Side-chain replacements in a minibinder against a Fusobacterium Panacea domain protein

The target, an antitoxin SocA-like Panacea domain-containing protein from Fusobacterium: MTERLRGICSLIIRLKKNTSNLVLQKLLYFIQAASLHYLHQPAFTDDIEAWQYGPVVPEAYRAFKYHFEELKNSQEIEETEIRRIVEIIISGLKNKTAFDLVNLTHSYSSWKESWEIGPGMTISQEKIRECHNEIAGQKNGFIF

The starting design, a 70-residue minibinder: YLEEFKETLKEFKQYKPPPSDVEEVIDAVIAEYGGSLSEEELMKKIIESLKEKFEEVVDNSDDPRAWRTP

Structure prediction before any mutation:
Amino acid sequence: MTERLRGICSLIIRLKKNTSNLVLQKLLYFIQAASLHYLHQPAFTDDIEAWQYGPVVPEAYRAFKYHFEELKNSQEIEETEIRRIVEIIISGLKNKTAFDLVNLTHSYSSWKESWEIGPGMTISQEKIRECHNEIAGQKNGFIF
Amino acid sequence: YLEEFKETLKEFKQYKPPPSDVEEVIDAVIAEYGGSLSEEELMKKIIESLKEKFEEVVDNSDDPRAWRTP
């Protein structure tokens, strides 16, 4: 688990009280997509995989599930641009349930194409970056 | 209201295995709120309850493979 991912997770846990692991994974996906699109670089380099309930960062899944207090108390990511993206994503999705987020991420070609190759297939950064266009173009989706 | 309700039920049932018994949730909401809520309010409450149950069941799974494969 990279320090960047750890720091982003710590920030999310502080800003979105009582978040679940499922919501965390969806937020991480949208943060990565925004970073790849707006900053032209990944927010973190840890793999994102296509799972049954949408995109998952396995390292963050395990850290949240098995080492929550250590994750929560980790040094938050300090980069202003990444922190701003995290805040915008949390605010933009505040009214979406985990169910809504799972279904939303199921609609994206990035998840679909990787899932069709095989459960647990890594979703490439290129597919994630291109996903921003689908997010921005959705009639009922959020735009950030 | 009714179209959103039907769409939510369809989406919930597509998961295999489904996270909860949709009919049990419907019955529980009607039992608790049926005397105090309108039909529209009951449908909204059922949708909310299903979404909460989905998150609870999936997030509390002790087997990470349940998240990865049907």
């Amino acid at each position: 688990m990279t320090e960047r991912l750890r720091g982003i997770c710590s920030l999310i846990i502080r800003l979105k009280k009582n978040t679940s692991n499922l919501v965390l994974q969806k937020l991480l996906y949208f943060i990565q997509a925004a970073s790849l699109h707006y900053l032209h670089q990944p927010a973190f380099t840890d793999d994102i995989e296509a799972w049954q309930y949408g995109p998952v960062v396995p390292e963050a899944y395990r850290a949240f599930k098995y080492h929550f207090e250590e994750l929560k108390n980790s040094q938050e990511i300090e980069e202003t641009e990444i922190r701003r993206i995290v805040e915008i994503i949390i605010s933009g999705l505040k009214n979406k349930t985990a169910f809504d987020l799972v279904n939303l991420t199921h609609s994206y070609s990035s998840w679909k194409e990787s899932w069709e190759i095989g459960p647990g297939m890594t979703i490439s950064q290129e597919k994630i970056r291109e996903c921003h266009n689908e997010i921005a173009g959705q009639k009922n989706g959020f735009i950030f | 209201y009714l179209e959103e309700f039907k769409e939510t039920l369809k989406e919930f049932k597509q998961y295999k295995p489904p996270p909860s018994d949709v009919e049990e949730v419907i019955d529980a909401v009607i039992a608790e709120y049926g005397g105090s809520l309108s039909e529209e309010e009951l449908m909204k409450k059922i949708i909310e309850s299903l979404k909460e149950k989905f998150e609870e069941v999936v997030d509390n799974s002790d087997d990470p493979r349940a998240w990865r494969t049907p």

The target's site combines nonpolar and aromatic residues, including Leu22, Trp51, Tyr53, Tyr61, Phe99 and Val102, with polar ones such as Ser20, Asn21, Gln52, Lys65 and Asp100. All structures and binding effects here come from computation rather than measurement. Each variant is made from, and compared with, the best binder so far, called the working design.

1. Problem: Phe54, in binder helix 3, rests against the target's Leu22, Tyr53, Phe99 and Val102. What does Phe54 to Ile do? Solution: The variant is predicted to bind worse, and Phe54 stays. No reliable pose emerges, but isoleucine probably cannot cover this nonpolar patch as the ring does.

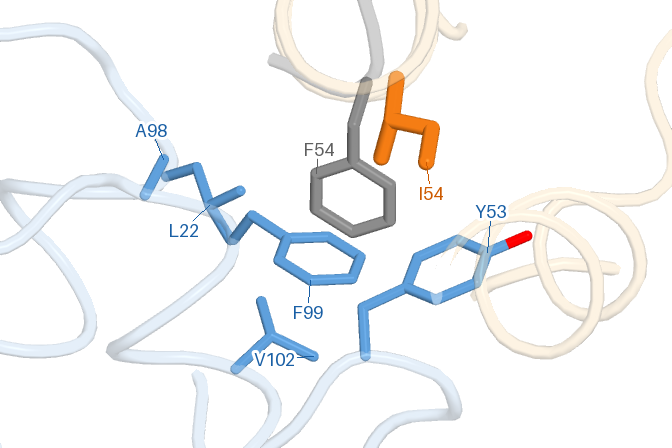
Phe54 to Ile, with the old side chain gray, the new one orange, and target residues including Leu22, Tyr53 and Phe99 blue. The close-ups each come from a single predicted structure, whose polar contacts are dashed; a bond that most other predictions lack is treated as absent in the text.

2. Problem: Lys51, also in helix 3, touches target Thr97 and Phe99 and forms a salt bridge with Asp100. How does Lys51 to Leu fare? Solution: Predicted binding is worse, so lysine remains. The binder's placement is uncertain, but an uncharged side chain would forfeit the salt bridge.

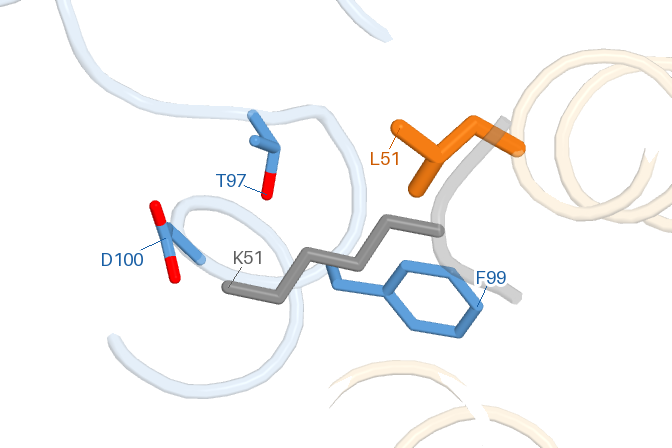
Lys51 to Leu beside target Thr97, Phe99 and Asp100.

3. Problem: Trp67, in helix 4, contacts target Asn21, Leu22, Trp51, Tyr53, Val56 and Tyr61, and hydrogen-bonds backbone to backbone with Gln52. What follows from Trp67 to Ile? Solution: It is predicted to bind worse and is dropped. Its contacts are unresolved, though the much smaller isoleucine likely leaves a gap.

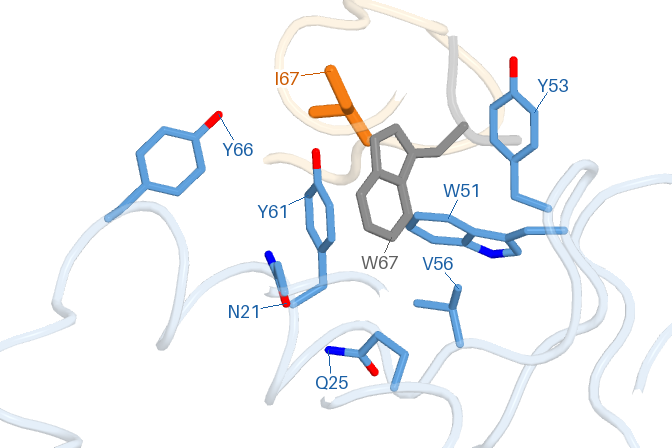
Trp67 to Ile, overlaid on the earlier pose, near target Trp51, Tyr53 and Tyr61.

4. Problem: Asp62, in a binder loop, only grazes target Lys65 and Tyr66. What about Asp62 to Val? Solution: Aspartate stays, as valine is predicted to bind worse, with no dependable pose. Such faint contacts explain little; perhaps branched valine suits the loop's shape poorly.

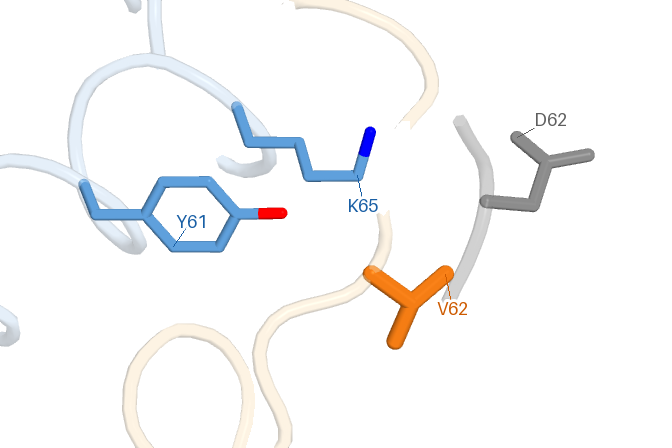
Asp62 to Val, overlaid on the earlier pose, near target Tyr61 and Lys65.

5. Problem: Asp59, in helix 3, lies against target Ser20 and Asn21 and hydrogen-bonds to the backbone of Asn21 and Leu22. What does Asp59 to Glu do? Solution: This variant is predicted to bind better and becomes the working design. Glu59 keeps those contacts, and binder Thr8 now meets target Phe99. The extra methylene may let the carboxylate hold the same backbone while the binder settles more comfortably.

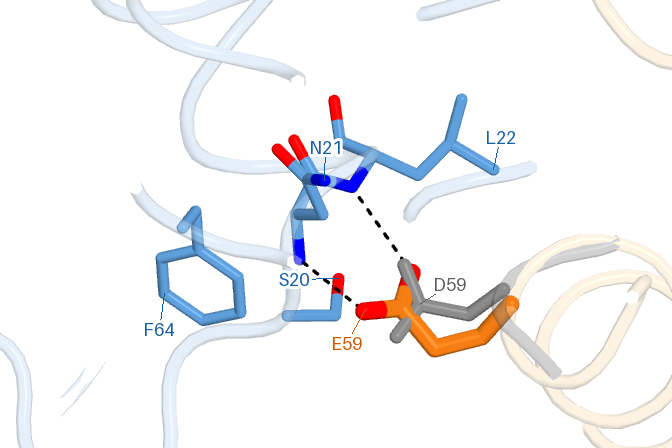
Asp59 to Glu beside target Ser20, Asn21 and Leu22.

6. Problem: Phe12, in helix 1, leans on target Phe99. How does Phe12 to Leu compare? Solution: Predicted binding is better, and Leu12 is carried forward. It still touches Phe99, and binder Lys51 adds packing against target Asp100, while binder Tyr15 loses its contact with target Val102 and its hydrogen bonds to Asn103 and His106. Leucine may fit more easily here, but these mixed changes give no clear explanation.

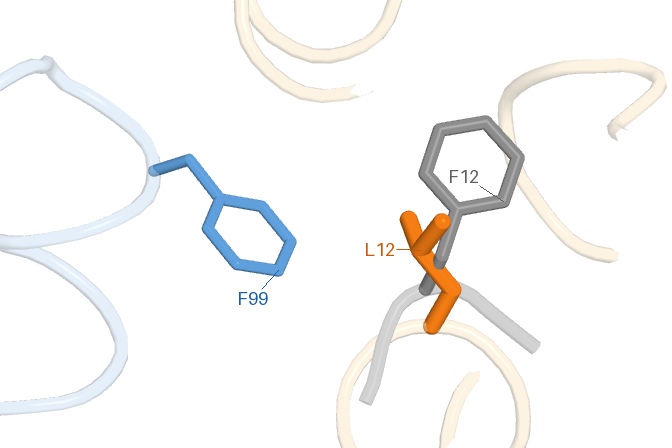
Phe12 to Leu beside target Phe99.

7. Problem: The backbone of loop residue Ser61 hydrogen-bonds to target Lys65. What happens with Ser61 to Lys? Solution: The variant is predicted to bind far worse, so serine stays. The pose is unreliable, but a long, positive side chain might repel Lys65 or distort the loop.

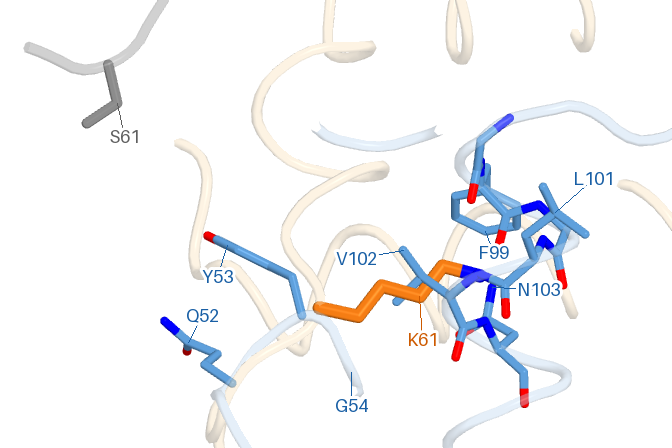
Ser61 to Lys, overlaid on the earlier pose, with target residues including Gln52, Tyr53 and Phe99.

8. Problem: Glu11, in helix 1, touches target Phe99 and Asn103, while binder Ser61 bonds to target Lys65. What if Glu11 to Lys accompanies Ser61 to Lys? Solution: Far worse binding is predicted, with no trustworthy placement, and neither is kept. Lys61 alone caused a large drop and could account for this one, leaving the effect of Lys11 unknown.

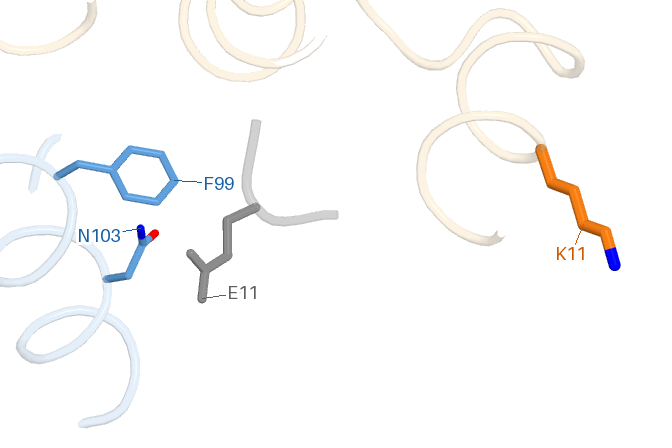
Glu11 to Lys, overlaid on the earlier pose, near target Phe99 and Asn103.

9. Problem: Asp27, in helix 2, has no lasting contact with the target. What does Asp27 to Asn do? Solution: It is predicted to bind about the same, and the working design stands. Asn27 also lacks a steady partner, so the charge here probably matters little.

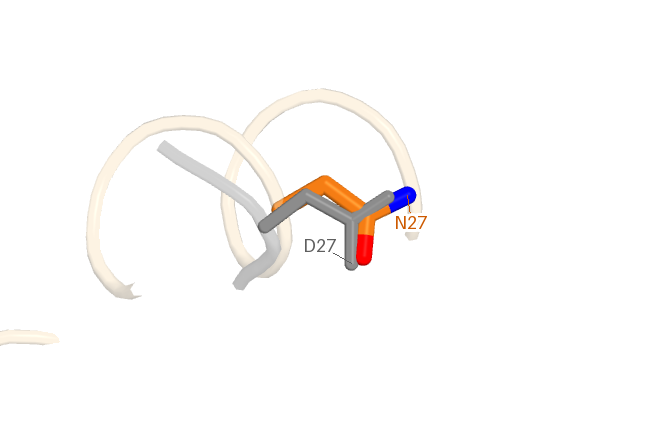
Asp27 to Asn, with no target residue near enough to draw.

10. Problem: Glu55, in helix 3, hydrogen-bonds to target Ser20 and touches Ala98; the binder's terminal Pro70 meets target Gln52 and Trp115. How do Glu55 to Leu and Pro70 to Ile fare together? Solution: The pair is predicted to bind far worse and is discarded. Its pose is unclear. Losing the hydrogen bond or proline's rigidity could matter, but the effects cannot be separated.

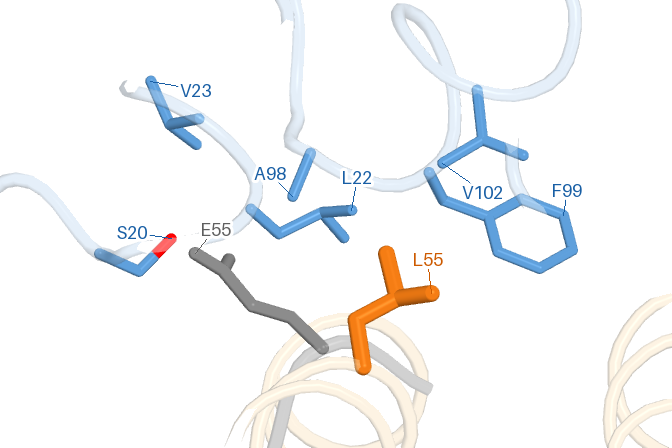
Glu55 to Leu near target Ser20, Leu22 and Ala98.

11. Problem: Binder Lys51 now lies along target Thr97, Phe99 and Asp100, retaining its salt bridge. What about Lys51 to Tyr? Solution: Lysine stays, because predicted binding is far worse. No firm pose results, but tyrosine, like leucine, lacks the positive charge that Asp100 appears to favor.

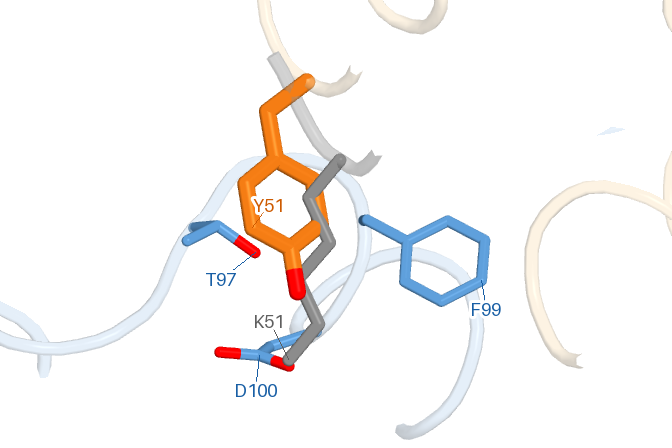
Lys51 to Tyr beside target Thr97, Phe99 and Asp100.

12. Problem: Binder Trp67 still sits among target Trp51, Tyr53, Tyr61 and their neighbors. What comes of Trp67 to Met? Solution: This variant is predicted to bind far worse and is set aside. Its placement is doubtful. Methionine is flexible, yet it seems no more able than isoleucine to replace a broad, flat ring.

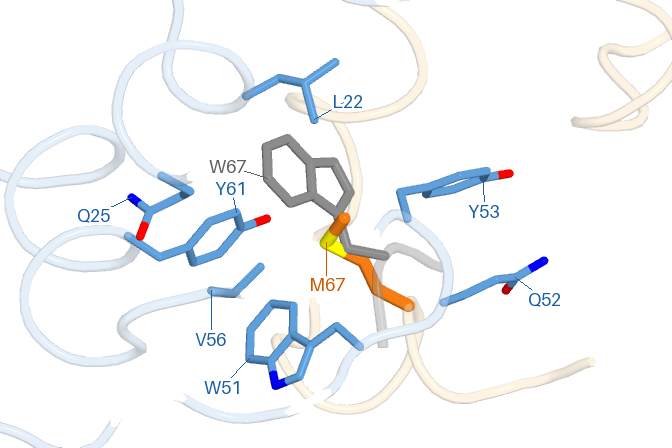
Trp67 to Met among target Leu22, Trp51, Tyr53 and Tyr61.

13. Problem: Binder Glu59 touches target Ser20 and Asn21 and bonds to the backbone of Asn21 and Leu22. What does Glu59 to Gln do? Solution: Predicted binding is far worse, so glutamate remains. Gln59 makes the same contacts, though binder Pro70 parts from target Gln52. Charge is the likely difference, since a carboxylate generally accepts stronger hydrogen bonds from backbone NH groups than a neutral amide does.

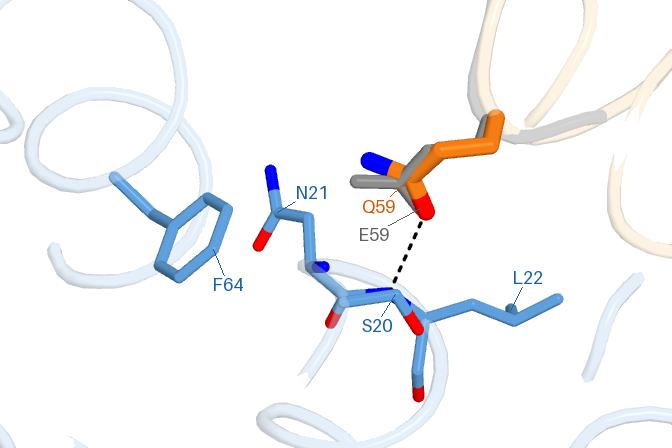
Glu59 to Gln beside target Ser20, Asn21 and Leu22.

14. Problem: Binder Phe54 contacts target Tyr53, Phe99 and Val102; Thr69, in the binder's tail, touches target Pro119 and bonds through its backbone to Gln52. What of Phe54 to Met with Thr69 to Tyr? Solution: Together they are predicted to bind far worse, and neither is adopted. The geometry is unresolved. Ring loss at 54, added bulk at 69, or both could be responsible.

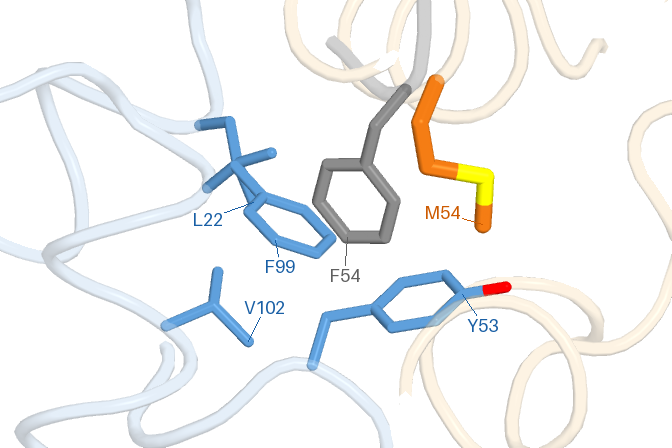
Phe54 to Met among target Leu22, Tyr53, Phe99 and Val102.

15. Problem: Binder Glu11 rests on target Phe99 and Asn103, and binder Asp62 just brushes target Lys65. How do Glu11 to Lys and Asp62 to Pro fare together? Solution: The variant is predicted to bind better, and both enter the working design. Their contacts are unchanged and do not explain the gain. Proline may steady the loop, or lysine may improve the charge balance, but neither can be credited alone.

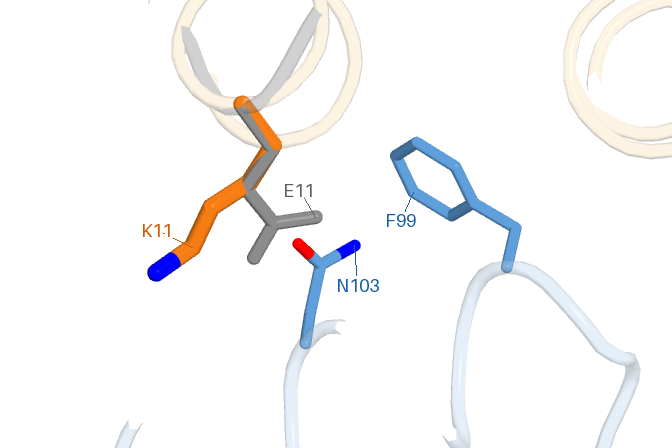
Glu11 to Lys beside target Phe99 and Asn103.

16. Problem: Binder Phe54 still presses against target Tyr53, Phe99 and Val102. What happens with Phe54 to Tyr? Solution: Far worse binding is predicted, and phenylalanine stays. No convincing pose is found, but the added hydroxyl may be crowded or buried without a partner. Together with the isoleucine result, this suggests a close fit around a plain phenyl ring.

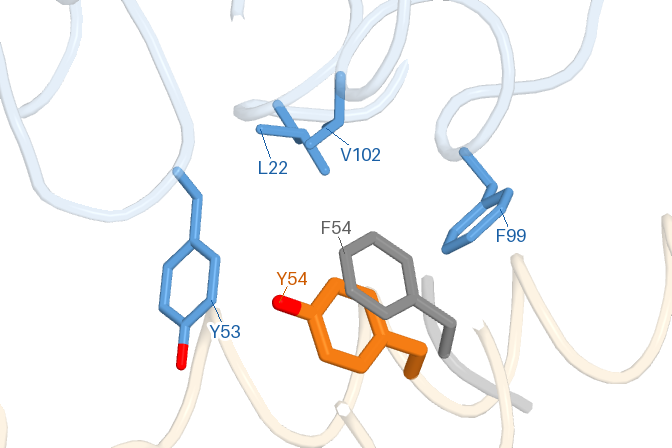
Phe54 to Tyr among target Leu22, Tyr53, Phe99 and Val102.

17. Problem: Arg68, in helix 4, lies against target Trp51 and shares a backbone hydrogen bond with Gln52. What does Arg68 to Tyr do? Solution: It is predicted to bind far worse, so arginine remains. Tyr68 meets target Trp115 and Pro119 instead. Binder Ala66 and Thr69 lose their backbone bonds to Gln52, and Thr69 leaves Pro119, although binder Tyr15 regains its bond to target His106. The new ring probably draws the tail out of alignment.

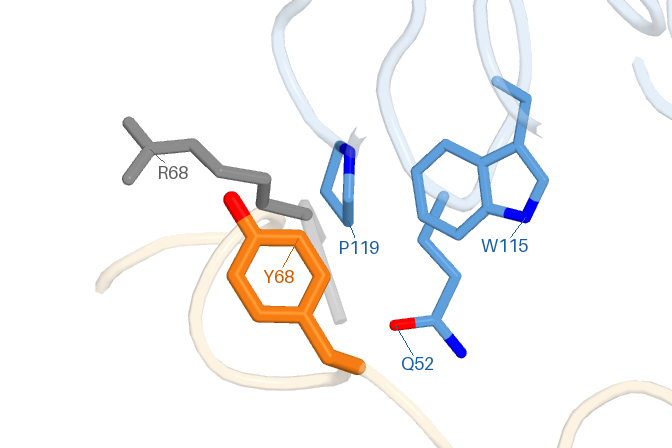
Arg68 to Tyr, with the old binder overlaid on the new pose, near target Gln52, Trp115 and Pro119.

18. Problem: Pro17, in the loop after helix 1, makes no consistent target contact. How does Pro17 to Ile fare? Solution: The variant is predicted to bind better and becomes the working design. Ile17 has no steady contact either, but binder Tyr15 gains a backbone hydrogen bond to target Tyr53 and recovers its Val102 contact and Asn103 bond. Binder Pro70 loses touch with target Gln52. Removing proline may free the backbone to seat Tyr15 more closely.

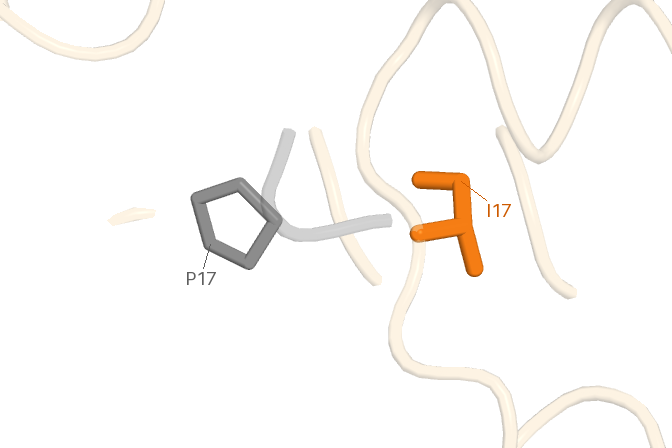
Pro17 to Ile, with the old binder overlaid on the new pose and no target residue near enough to draw.

The best design overall carries Glu11 to Lys, Phe12 to Leu, Pro17 to Ile, Asp59 to Glu and Asp62 to Pro. It is predicted to bind far better than the start, and its interface is modelled with confidence.

Its sequence: YLEEFKETLKKLKQYKIPPSDVEEVIDAVIAEYGGSLSEEELMKKIIESLKEKFEEVVENSPDPRAWRTP

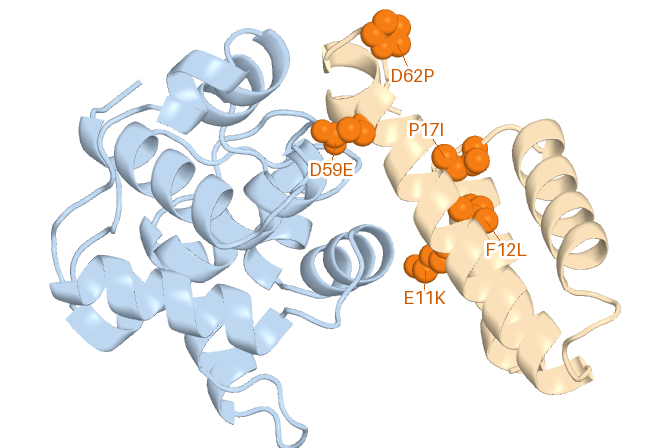
The final complex, with the target pale blue, the binder pale orange and side chains that differ from the start as orange spheres.

What does this target want from a binder? The predictions favor two aromatic anchors: Phe54 against target Leu22, Tyr53, Phe99 and Val102, and Trp67 among target Trp51, Tyr53 and Tyr61. They also favor positive Lys51 opposite target Asp100, and negative Glu59, rather than shorter aspartate or neutral glutamine, at the backbone of target Asn21 and Leu22. Arg68 lies on target Trp51, apparently helping the binder's tail keep its backbone bonds to target Gln52.

Around this core, the predictions favor Leu12 on target Phe99, Ile17 near the binder's own Tyr15, and Lys11 with Pro62 as a pair. They disfavor shrinking either anchor, adding a hydroxyl at 54, removing the charge at 51 or 59, and placing lysine at 61, valine at 62 or tyrosine at 68.